Interviewer: The target is UPF0251 protein HPP69_07815, with this sequence: MPRPKKPRHCGCNMQGQAFKPSGTPLSRLEHISLEQDELEALKLGDYDGLTQEEAGQKMGVSRGTVQRLLNSARKKVARALFARAALILK

The starting minibinder is: SEAQEELKNKAAEAFDKFLAGGGSPEAEEDAARDLYRGGMEVLEKMRERGEISTAQYEAEKNVVDARKRGASLVRLATTLMIAVLHALNS

The predicted pose of the binder on its target:
């Protein structure tokens, strides 16, 4: 009988969170959504400090896929900051 | 949370400063210094409010310090965002 597996890694409870400006209701902000794979790539690279190859091994994808996820995710973060939009962590 | 909104505000201010400085490497360095200071203030206020312990604050500071060397403004913002979320989930 297989046991349920709970991955132990930092930031695993980030789903559903938002970074938004103060004083504006979420319903009035443009929403920029960070997908789960994008968030995982950011966490592994920018918080855990893994190389793209190491992150790819952990995610089960190629290093090139990690690079594309990081590029997409960082573009979204920058846009949310510049446009004062809400960044939603899917 | 209040910490997530405070960080978003600090990061947006740093991005505004970077753009006001013409996007130069010098403007990026100045903005990164402001972002680091602002992000550490958010974590410190979390500790002061009792949301995290001193040990948790130091752990997040160590991660941020390790990742900030050579990091772009966007990557530093990402590291800080994840650090705040990680601290809240501790």
């Amino acid at each position: 009988m297989p046991r349920p597996k709970k991955p132990r890694h930092c930031g695993c409870n980030m789903q559903g969170q938002a970074f938004k400006p103060s004083g504006t209701p979420l319903s009035r902000l443009e929403h920029i959504s960070l997908e789960q794979d994008e968030l995982e790539a950011l966490k592994l690279g920018d918080y855990d400090g893994l190389t793209q190859e190491e992150a790819g091994q952990k995610m089960g994808v190629s290093r090139g896929t990690v690079q594309r996820l990081l590029n997409s995710a960082r573009k979204k973060v920058a846009r949310a900051l510049f446009a004062r939009a809400a960044l939603i962590l899917k | 949370s209040e910490a997530q909104e405070e960080l978003k505000n600090k990061a947006a201010e740093a991005f505004d400063k970077f753009l006001a400085g013409g996007g130069s490497p010098e403007a990026e360095e100045d903005a990164a210094r402001d972002l680091y200071r602002g992000g550490m203030e958010v974590l410190e206020k979390m500790r002061e409010r009792g949301e995290i312990s001193t040990a948790q604050y130091e752990a997040e500071k160590n991660v941020v310090d390790a990742r900030k060397r050579g990091a772009s403004l966007v990557r530093l913002a990402t590291t800080l965002m994840i650090a705040v979320l990680h601290a809240l989930n501790s």

Designer: Every structure and binding outcome here is a prediction, not a measurement.

Interviewer: The first trial changes the binder's arginine 67 to lysine, in helix 3. What happens?

Designer: Predicted affinity falls sharply. Arg67 rests against the target's Asp46 and Gly49 and hydrogen-bonds to the backbone of Tyr47 and Asp48. Lysine loses those bonds and only grazes the area. The charge is unchanged, so what probably matters is arginine's reach and its broad guanidinium group, which can donate several hydrogen bonds. Arginine stays.

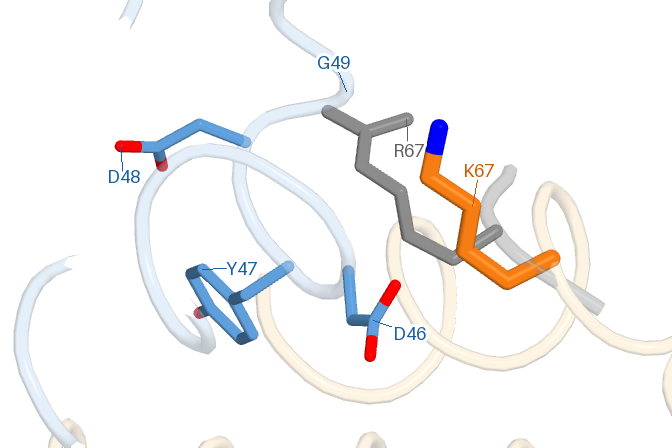
Arginine 67 to lysine, with the old side chain in gray, the new one in orange, and target Asp46, Tyr47, Asp48 and Gly49 in blue. Throughout, dashed lines are the polar contacts of just the one model drawn; the text goes by what most predictions agree on, which may be fewer bonds.

Interviewer: What about valine 63 to arginine, in the same helix?

Designer: That variant is predicted to bind more weakly. Both side chains lie against the target's Tyr47, though the binder's Arg67 now loses its bond to that residue's backbone. A long, charged side chain may be awkward one turn from another arginine, but the contacts don't settle the cause. Valine remains.

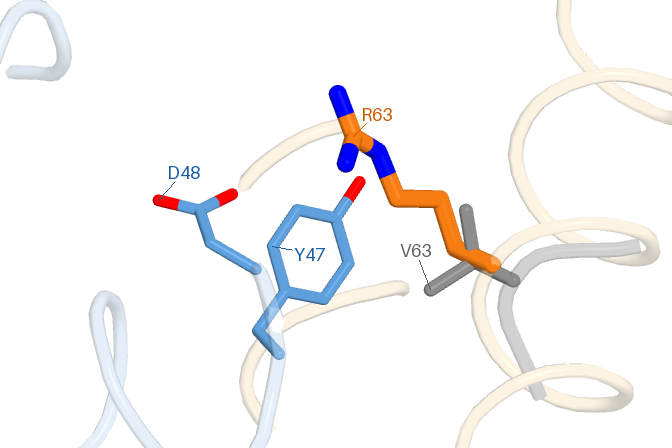
Valine 63 to arginine, with target Tyr47 and Asp48.

Interviewer: And alanine 77 to glutamate, in helix 4?

Designer: Predicted affinity falls steeply, and the variant has no reliable modelled placement on the target. Ala77 only brushes the target's Leu81. A larger, charged group may be hard to accommodate beside that hydrophobic residue, though there are no dependable new contacts to confirm it. The mutation is dropped.

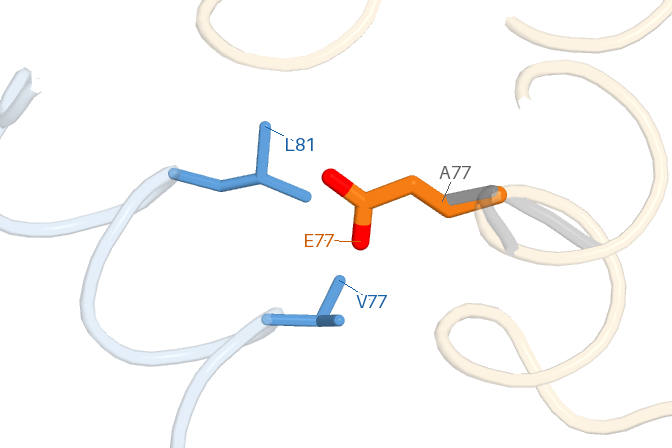
Alanine 77 to glutamate, laid onto the earlier design's pose, with target Val77 and Leu81.

Interviewer: How does alanine 83 to phenylalanine fare, further along that helix?

Designer: It is predicted to bind far more weakly, again with an uncertain binding arrangement. Ala83 sits against the target's Tyr47. Two aromatic rings can pair well, but only given room, and I suspect this space fits little more than a methyl group. The starting design is still the current lead.

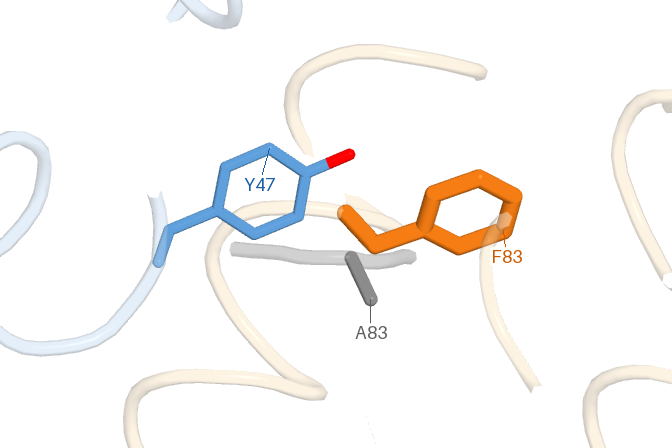
Alanine 83 to phenylalanine, laid onto the earlier design's pose, with target Tyr47.

Interviewer: What does threonine 78 to isoleucine do, also in helix 4?

Designer: Predicted affinity rises substantially. Thr78 contacts the target's Leu42 and Asp46, and isoleucine keeps both while reaching Arg74 and Val77. Elsewhere, the binder's Val74 gains contact with target Ala78, and the binder's Lys8 loses a bond to the backbone of target Ala80. Replacing a hydroxyl with more hydrocarbon probably fills the hydrophobic patch around Leu42 and Val77 better. This becomes the current lead.

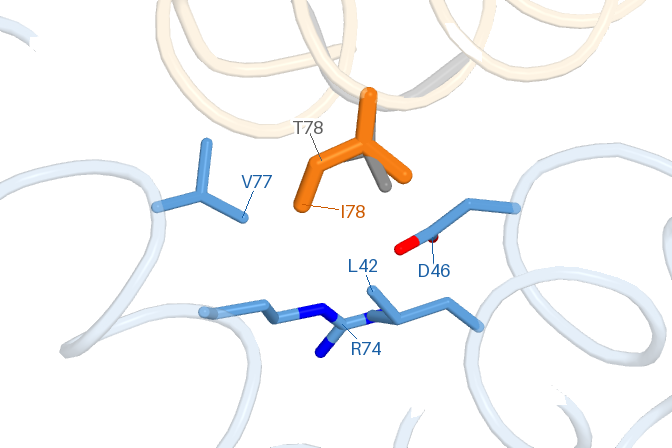
Threonine 78 to isoleucine, with target Leu42, Asp46, Arg74 and Val77.

Interviewer: In helix 1, what comes of glutamine 4 to threonine?

Designer: Predicted affinity holds about level with the current lead. Threonine preserves the contact with the target's Phe19 and the hydrogen bond to its Ala18 backbone, but gives up the bond to Gln17. That bond seems dispensable. With nothing gained, glutamine stays.

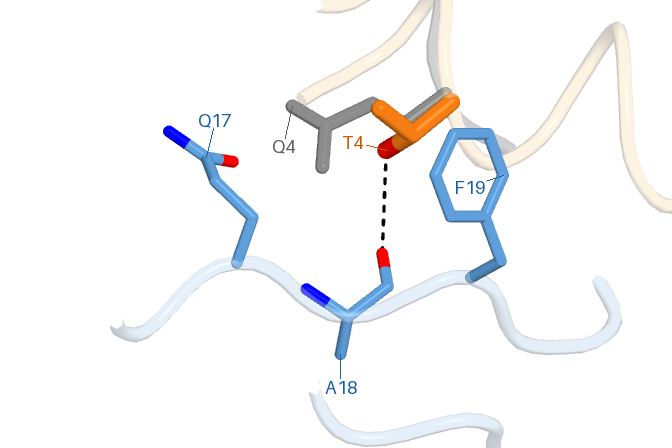
Glutamine 4 to threonine, with target Gln17, Ala18 and Phe19.

Interviewer: The next trial pairs lysine 8 to glutamate with phenylalanine 15 to leucine, both in helix 1. What is the result?

Designer: The pair is predicted to bind more tightly. Glu8 lies along the target's Phe19, Lys20, Pro21 and Leu81 as lysine did, but lacks its bond to the Ala85 backbone. Leu15 covers target Leu81 and Phe82 just as phenylalanine did, and the binder's Ala12 now meets target Arg84. Removing a positive charge near Lys20 could help, as could a better fit from leucine, but neither mutation can be credited alone. Both enter the current lead.

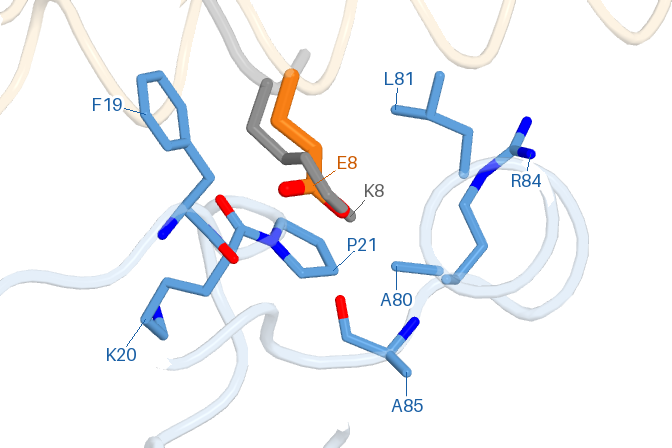
Lysine 8 to glutamate, with target Phe19, Lys20, Pro21, Ala80, Leu81, Arg84 and Ala85.

Interviewer: What about its neighbor, with leucine 7 to threonine?

Designer: There is no real change in predicted affinity. Either side chain only skims the target's Phe19, so this position probably buries too little surface for its polarity to matter. Leucine is retained.

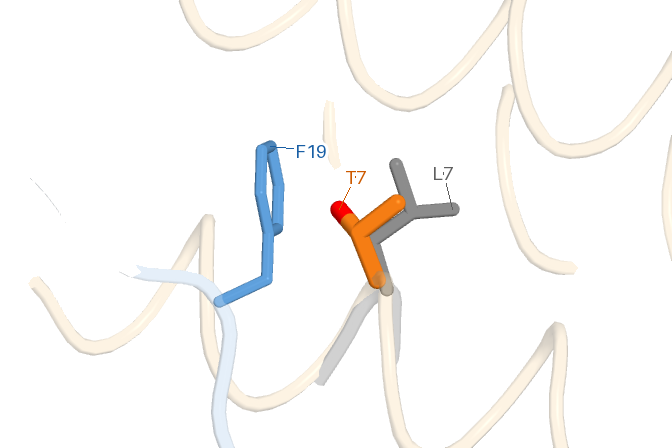
Leucine 7 to threonine, with target Phe19.

Interviewer: Back in helix 3, how does valine 63 to isoleucine compare?

Designer: It is predicted to bind about as tightly as the current lead. Isoleucine leans on the target's Tyr47 just as valine does, and its extra carbon finds no new partner. The mutation isn't carried forward.

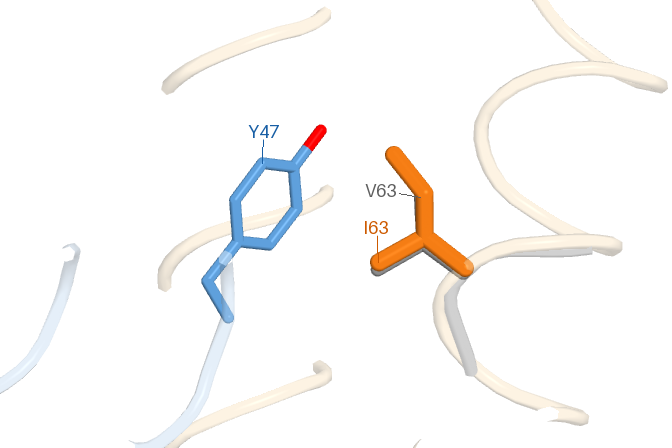
Valine 63 to isoleucine, with target Tyr47.

Interviewer: And if position 8 changes again, glutamate 8 to phenylalanine?

Designer: Predicted affinity rises. The ring keeps glutamate's contacts with the target's Phe19, Lys20, Pro21 and Leu81 and extends to Ala80 and Arg84. The binder's Met81 also picks up target Val77. Despite the charged residues around it, this site offers plenty of nonpolar surface, which a broad aromatic ring probably covers better than glutamate can. Phe8 joins the current lead.

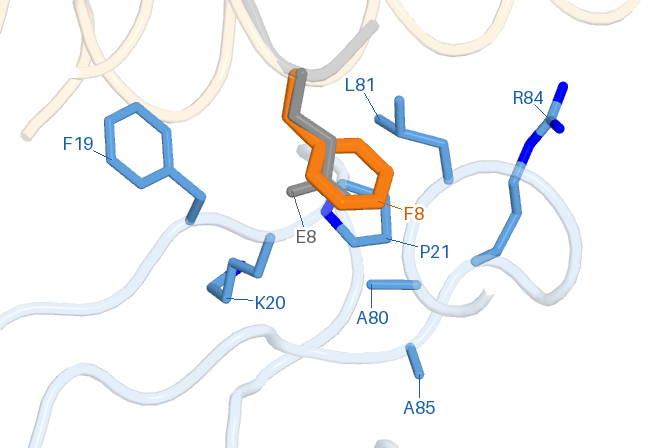
Glutamate 8 to phenylalanine, with target Phe19, Lys20, Pro21, Ala80, Leu81, Arg84 and Ala85.

Interviewer: Near the end of helix 4, what does asparagine 89 to threonine do?

Designer: Predicted affinity is essentially unchanged. Asn89 grazes the target's Met14 and Gln17, while threonine grazes Cys12 instead. The binder's Leu85 loses touch with target Leu89, at no evident cost. One glancing contact seems as good as another here, and asparagine stays.

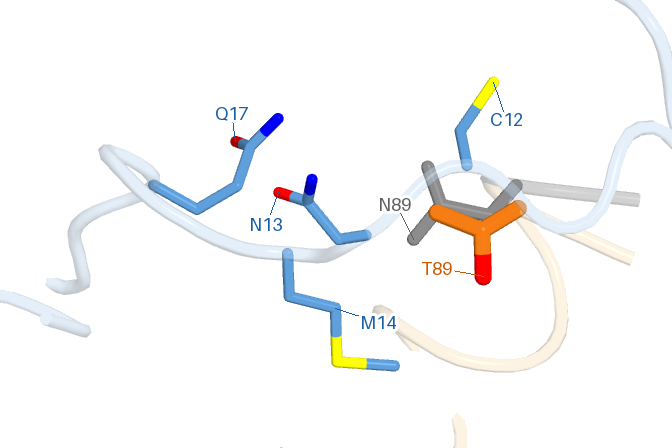
Asparagine 89 to threonine, with target Cys12, Asn13, Met14 and Gln17.

Interviewer: What happens with alanine 12 to phenylalanine in helix 1, together with leucine 85 to threonine in helix 4?

Designer: This variant is predicted to bind more weakly. Phe12 adds the target's Pro21 and Leu81 to alanine's contact with Arg84, but the binder's Phe8 loses Pro21 and its Gln4 loses the bond to target Ala18. Meanwhile, position 85 leaves target Phe19 and Leu89 for Met14. The new ring may crowd Phe8, or the smaller, polar threonine may sacrifice useful hydrophobic packing. The trial can't separate these explanations, and neither mutation is kept.

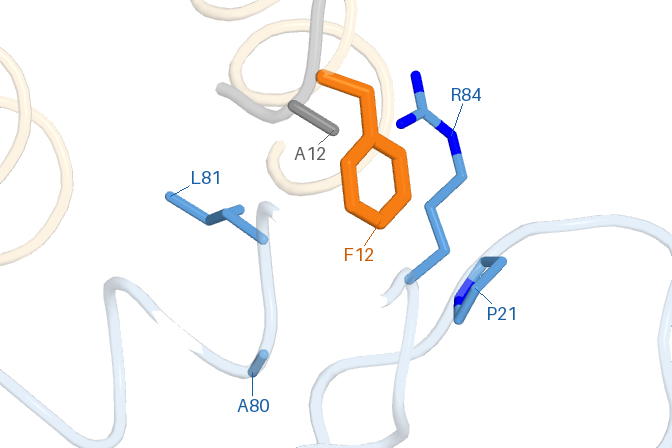
Alanine 12 to phenylalanine, with target Pro21, Ala80, Leu81 and Arg84.

Interviewer: How about isoleucine 78 to glutamate?

Designer: Predicted affinity falls. Glutamate still touches the target's Leu42 and Val77 and even forms a salt bridge with Arg74, but it brings a negative charge close to Asp46. That repulsion, plus the cost of burying a charge against hydrophobic residues, probably outweighs the bridge. Isoleucine keeps its place.

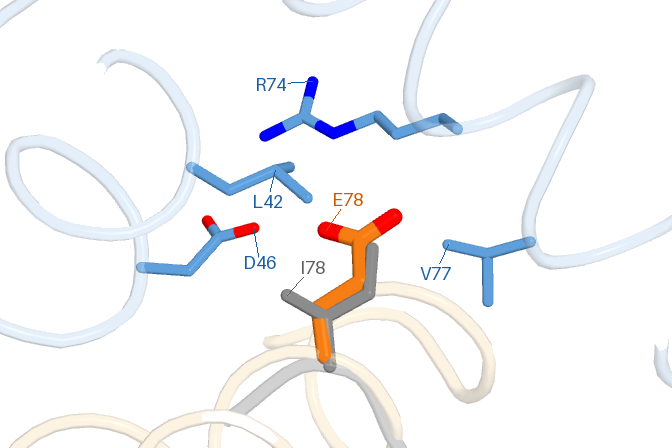
Isoleucine 78 to glutamate, with target Leu42, Asp46, Arg74 and Val77.

Interviewer: And asparagine 89 to alanine?

Designer: Predicted affinity hardly moves. Alanine settles against the target's Cys12 rather than brushing Met14 and Gln17, and the binder's Leu85 again loses target Leu89. Asparagine, threonine and alanine all fare alike, suggesting that this helix end contributes little. The current lead stands.

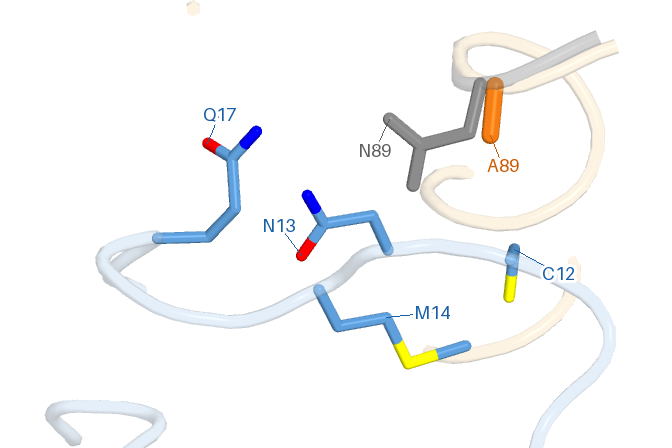
Asparagine 89 to alanine, with target Cys12, Asn13, Met14 and Gln17.

Interviewer: What does valine 63 to alanine give?

Designer: About the same predicted affinity. Even alanine reaches the target's Tyr47. The binder's Arg67 loses its bond to the Tyr47 backbone, as it did with arginine at 63, so that loss alone is unlikely to explain the earlier fall. The position seems to accept any of these modest nonpolar side chains, and valine stays.

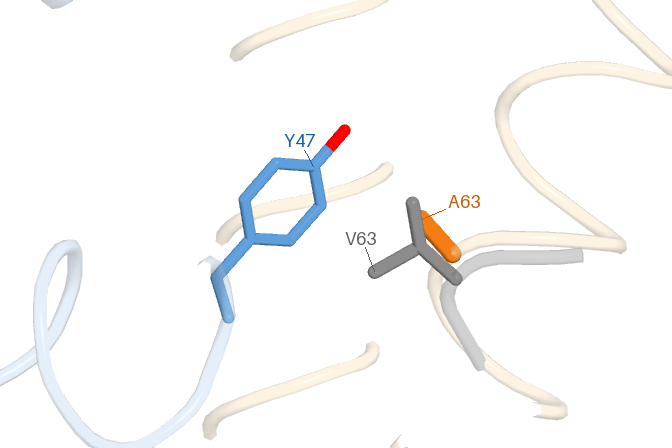
Valine 63 to alanine, with target Tyr47.

Interviewer: In helix 4, what about histidine 86 to leucine?

Designer: It is predicted to bind much like the current lead. His86 both touches the target's Tyr47 and hydrogen-bonds to it, whereas leucine only touches it. The binder's Gln4 also loses its bond to target Ala18. Covering the tyrosine appears to be enough here, but with no advantage, leucine isn't adopted.

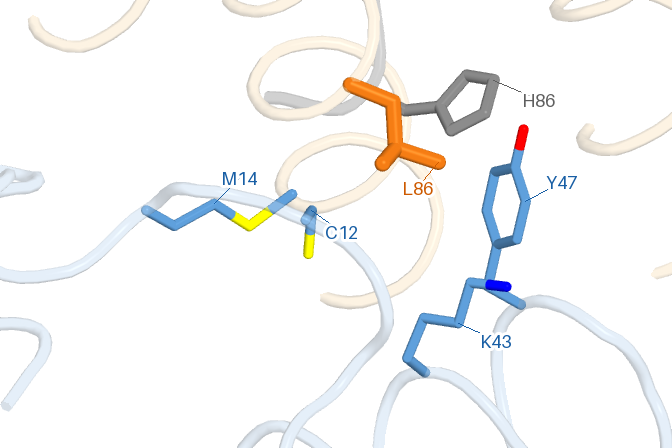
Histidine 86 to leucine, with target Cys12, Met14, Lys43 and Tyr47.

Interviewer: And arginine 75 to threonine, in the same helix?

Designer: Predicted affinity stays roughly where it is. Arg75 forms a salt bridge with the target's Asp46 but also lies against its positively charged Arg74. Threonine simply rests on Asp46. Losing an attraction and a repulsion together may roughly cancel out. Arginine remains.

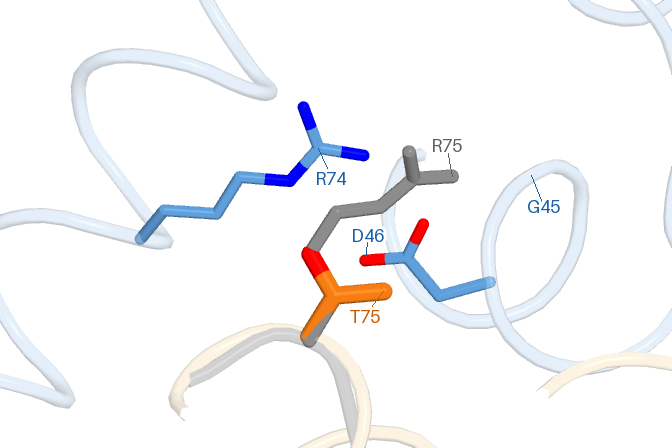
Arginine 75 to threonine, with target Gly45, Asp46 and Arg74.

Interviewer: Which design comes out best overall?

Designer: The one combining threonine 78 to isoleucine, phenylalanine 15 to leucine and, by way of glutamate, lysine 8 to phenylalanine. It is predicted to bind far more tightly than the starting design, with a confidently modelled interface.

Its sequence is: SEAQEELFNKAAEALDKFLAGGGSPEAEEDAARDLYRGGMEVLEKMRERGEISTAQYEAEKNVVDARKRGASLVRLAITLMIAVLHALNS

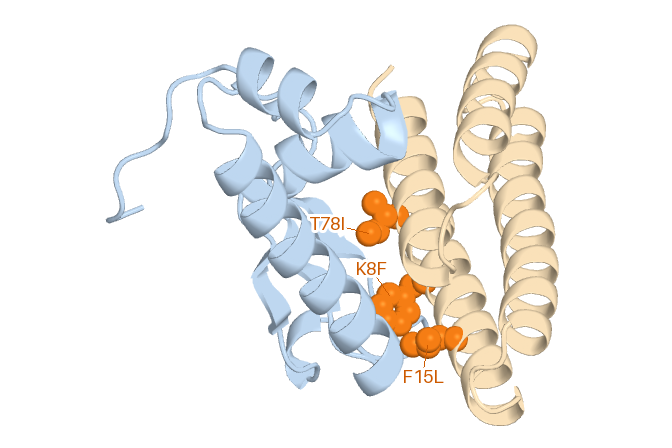
The whole final complex, with the target in pale blue, the binder in pale orange, and the side chains that differ from the start as orange spheres.

Interviewer: So what does this target want from a binder?

Designer: The predictions favor well-fitted hydrophobic side chains at two sites: isoleucine at binder position 78, against the target's Leu42 and Val77, and an aromatic ring at position 8, among its Phe19, Pro21 and Leu81. They also favor arginine over lysine at 67, to reach the backbone around target Tyr47.

Around these, the binder's Leu15 covers target Leu81 and Phe82, while its Met81, Ile82 and Leu85 extend the nonpolar face, though none is changed on its own. Positions 4, 7, 75, 86 and 89 tolerate the replacements tried, and 63 accepts small or medium nonpolar residues.

The predictions argue against glutamate at 77 or 78, arginine at 63, a bulky ring at 83, and phenylalanine at 12 combined with threonine at 85. On this surface, they reward snug nonpolar packing more consistently than salt bridges.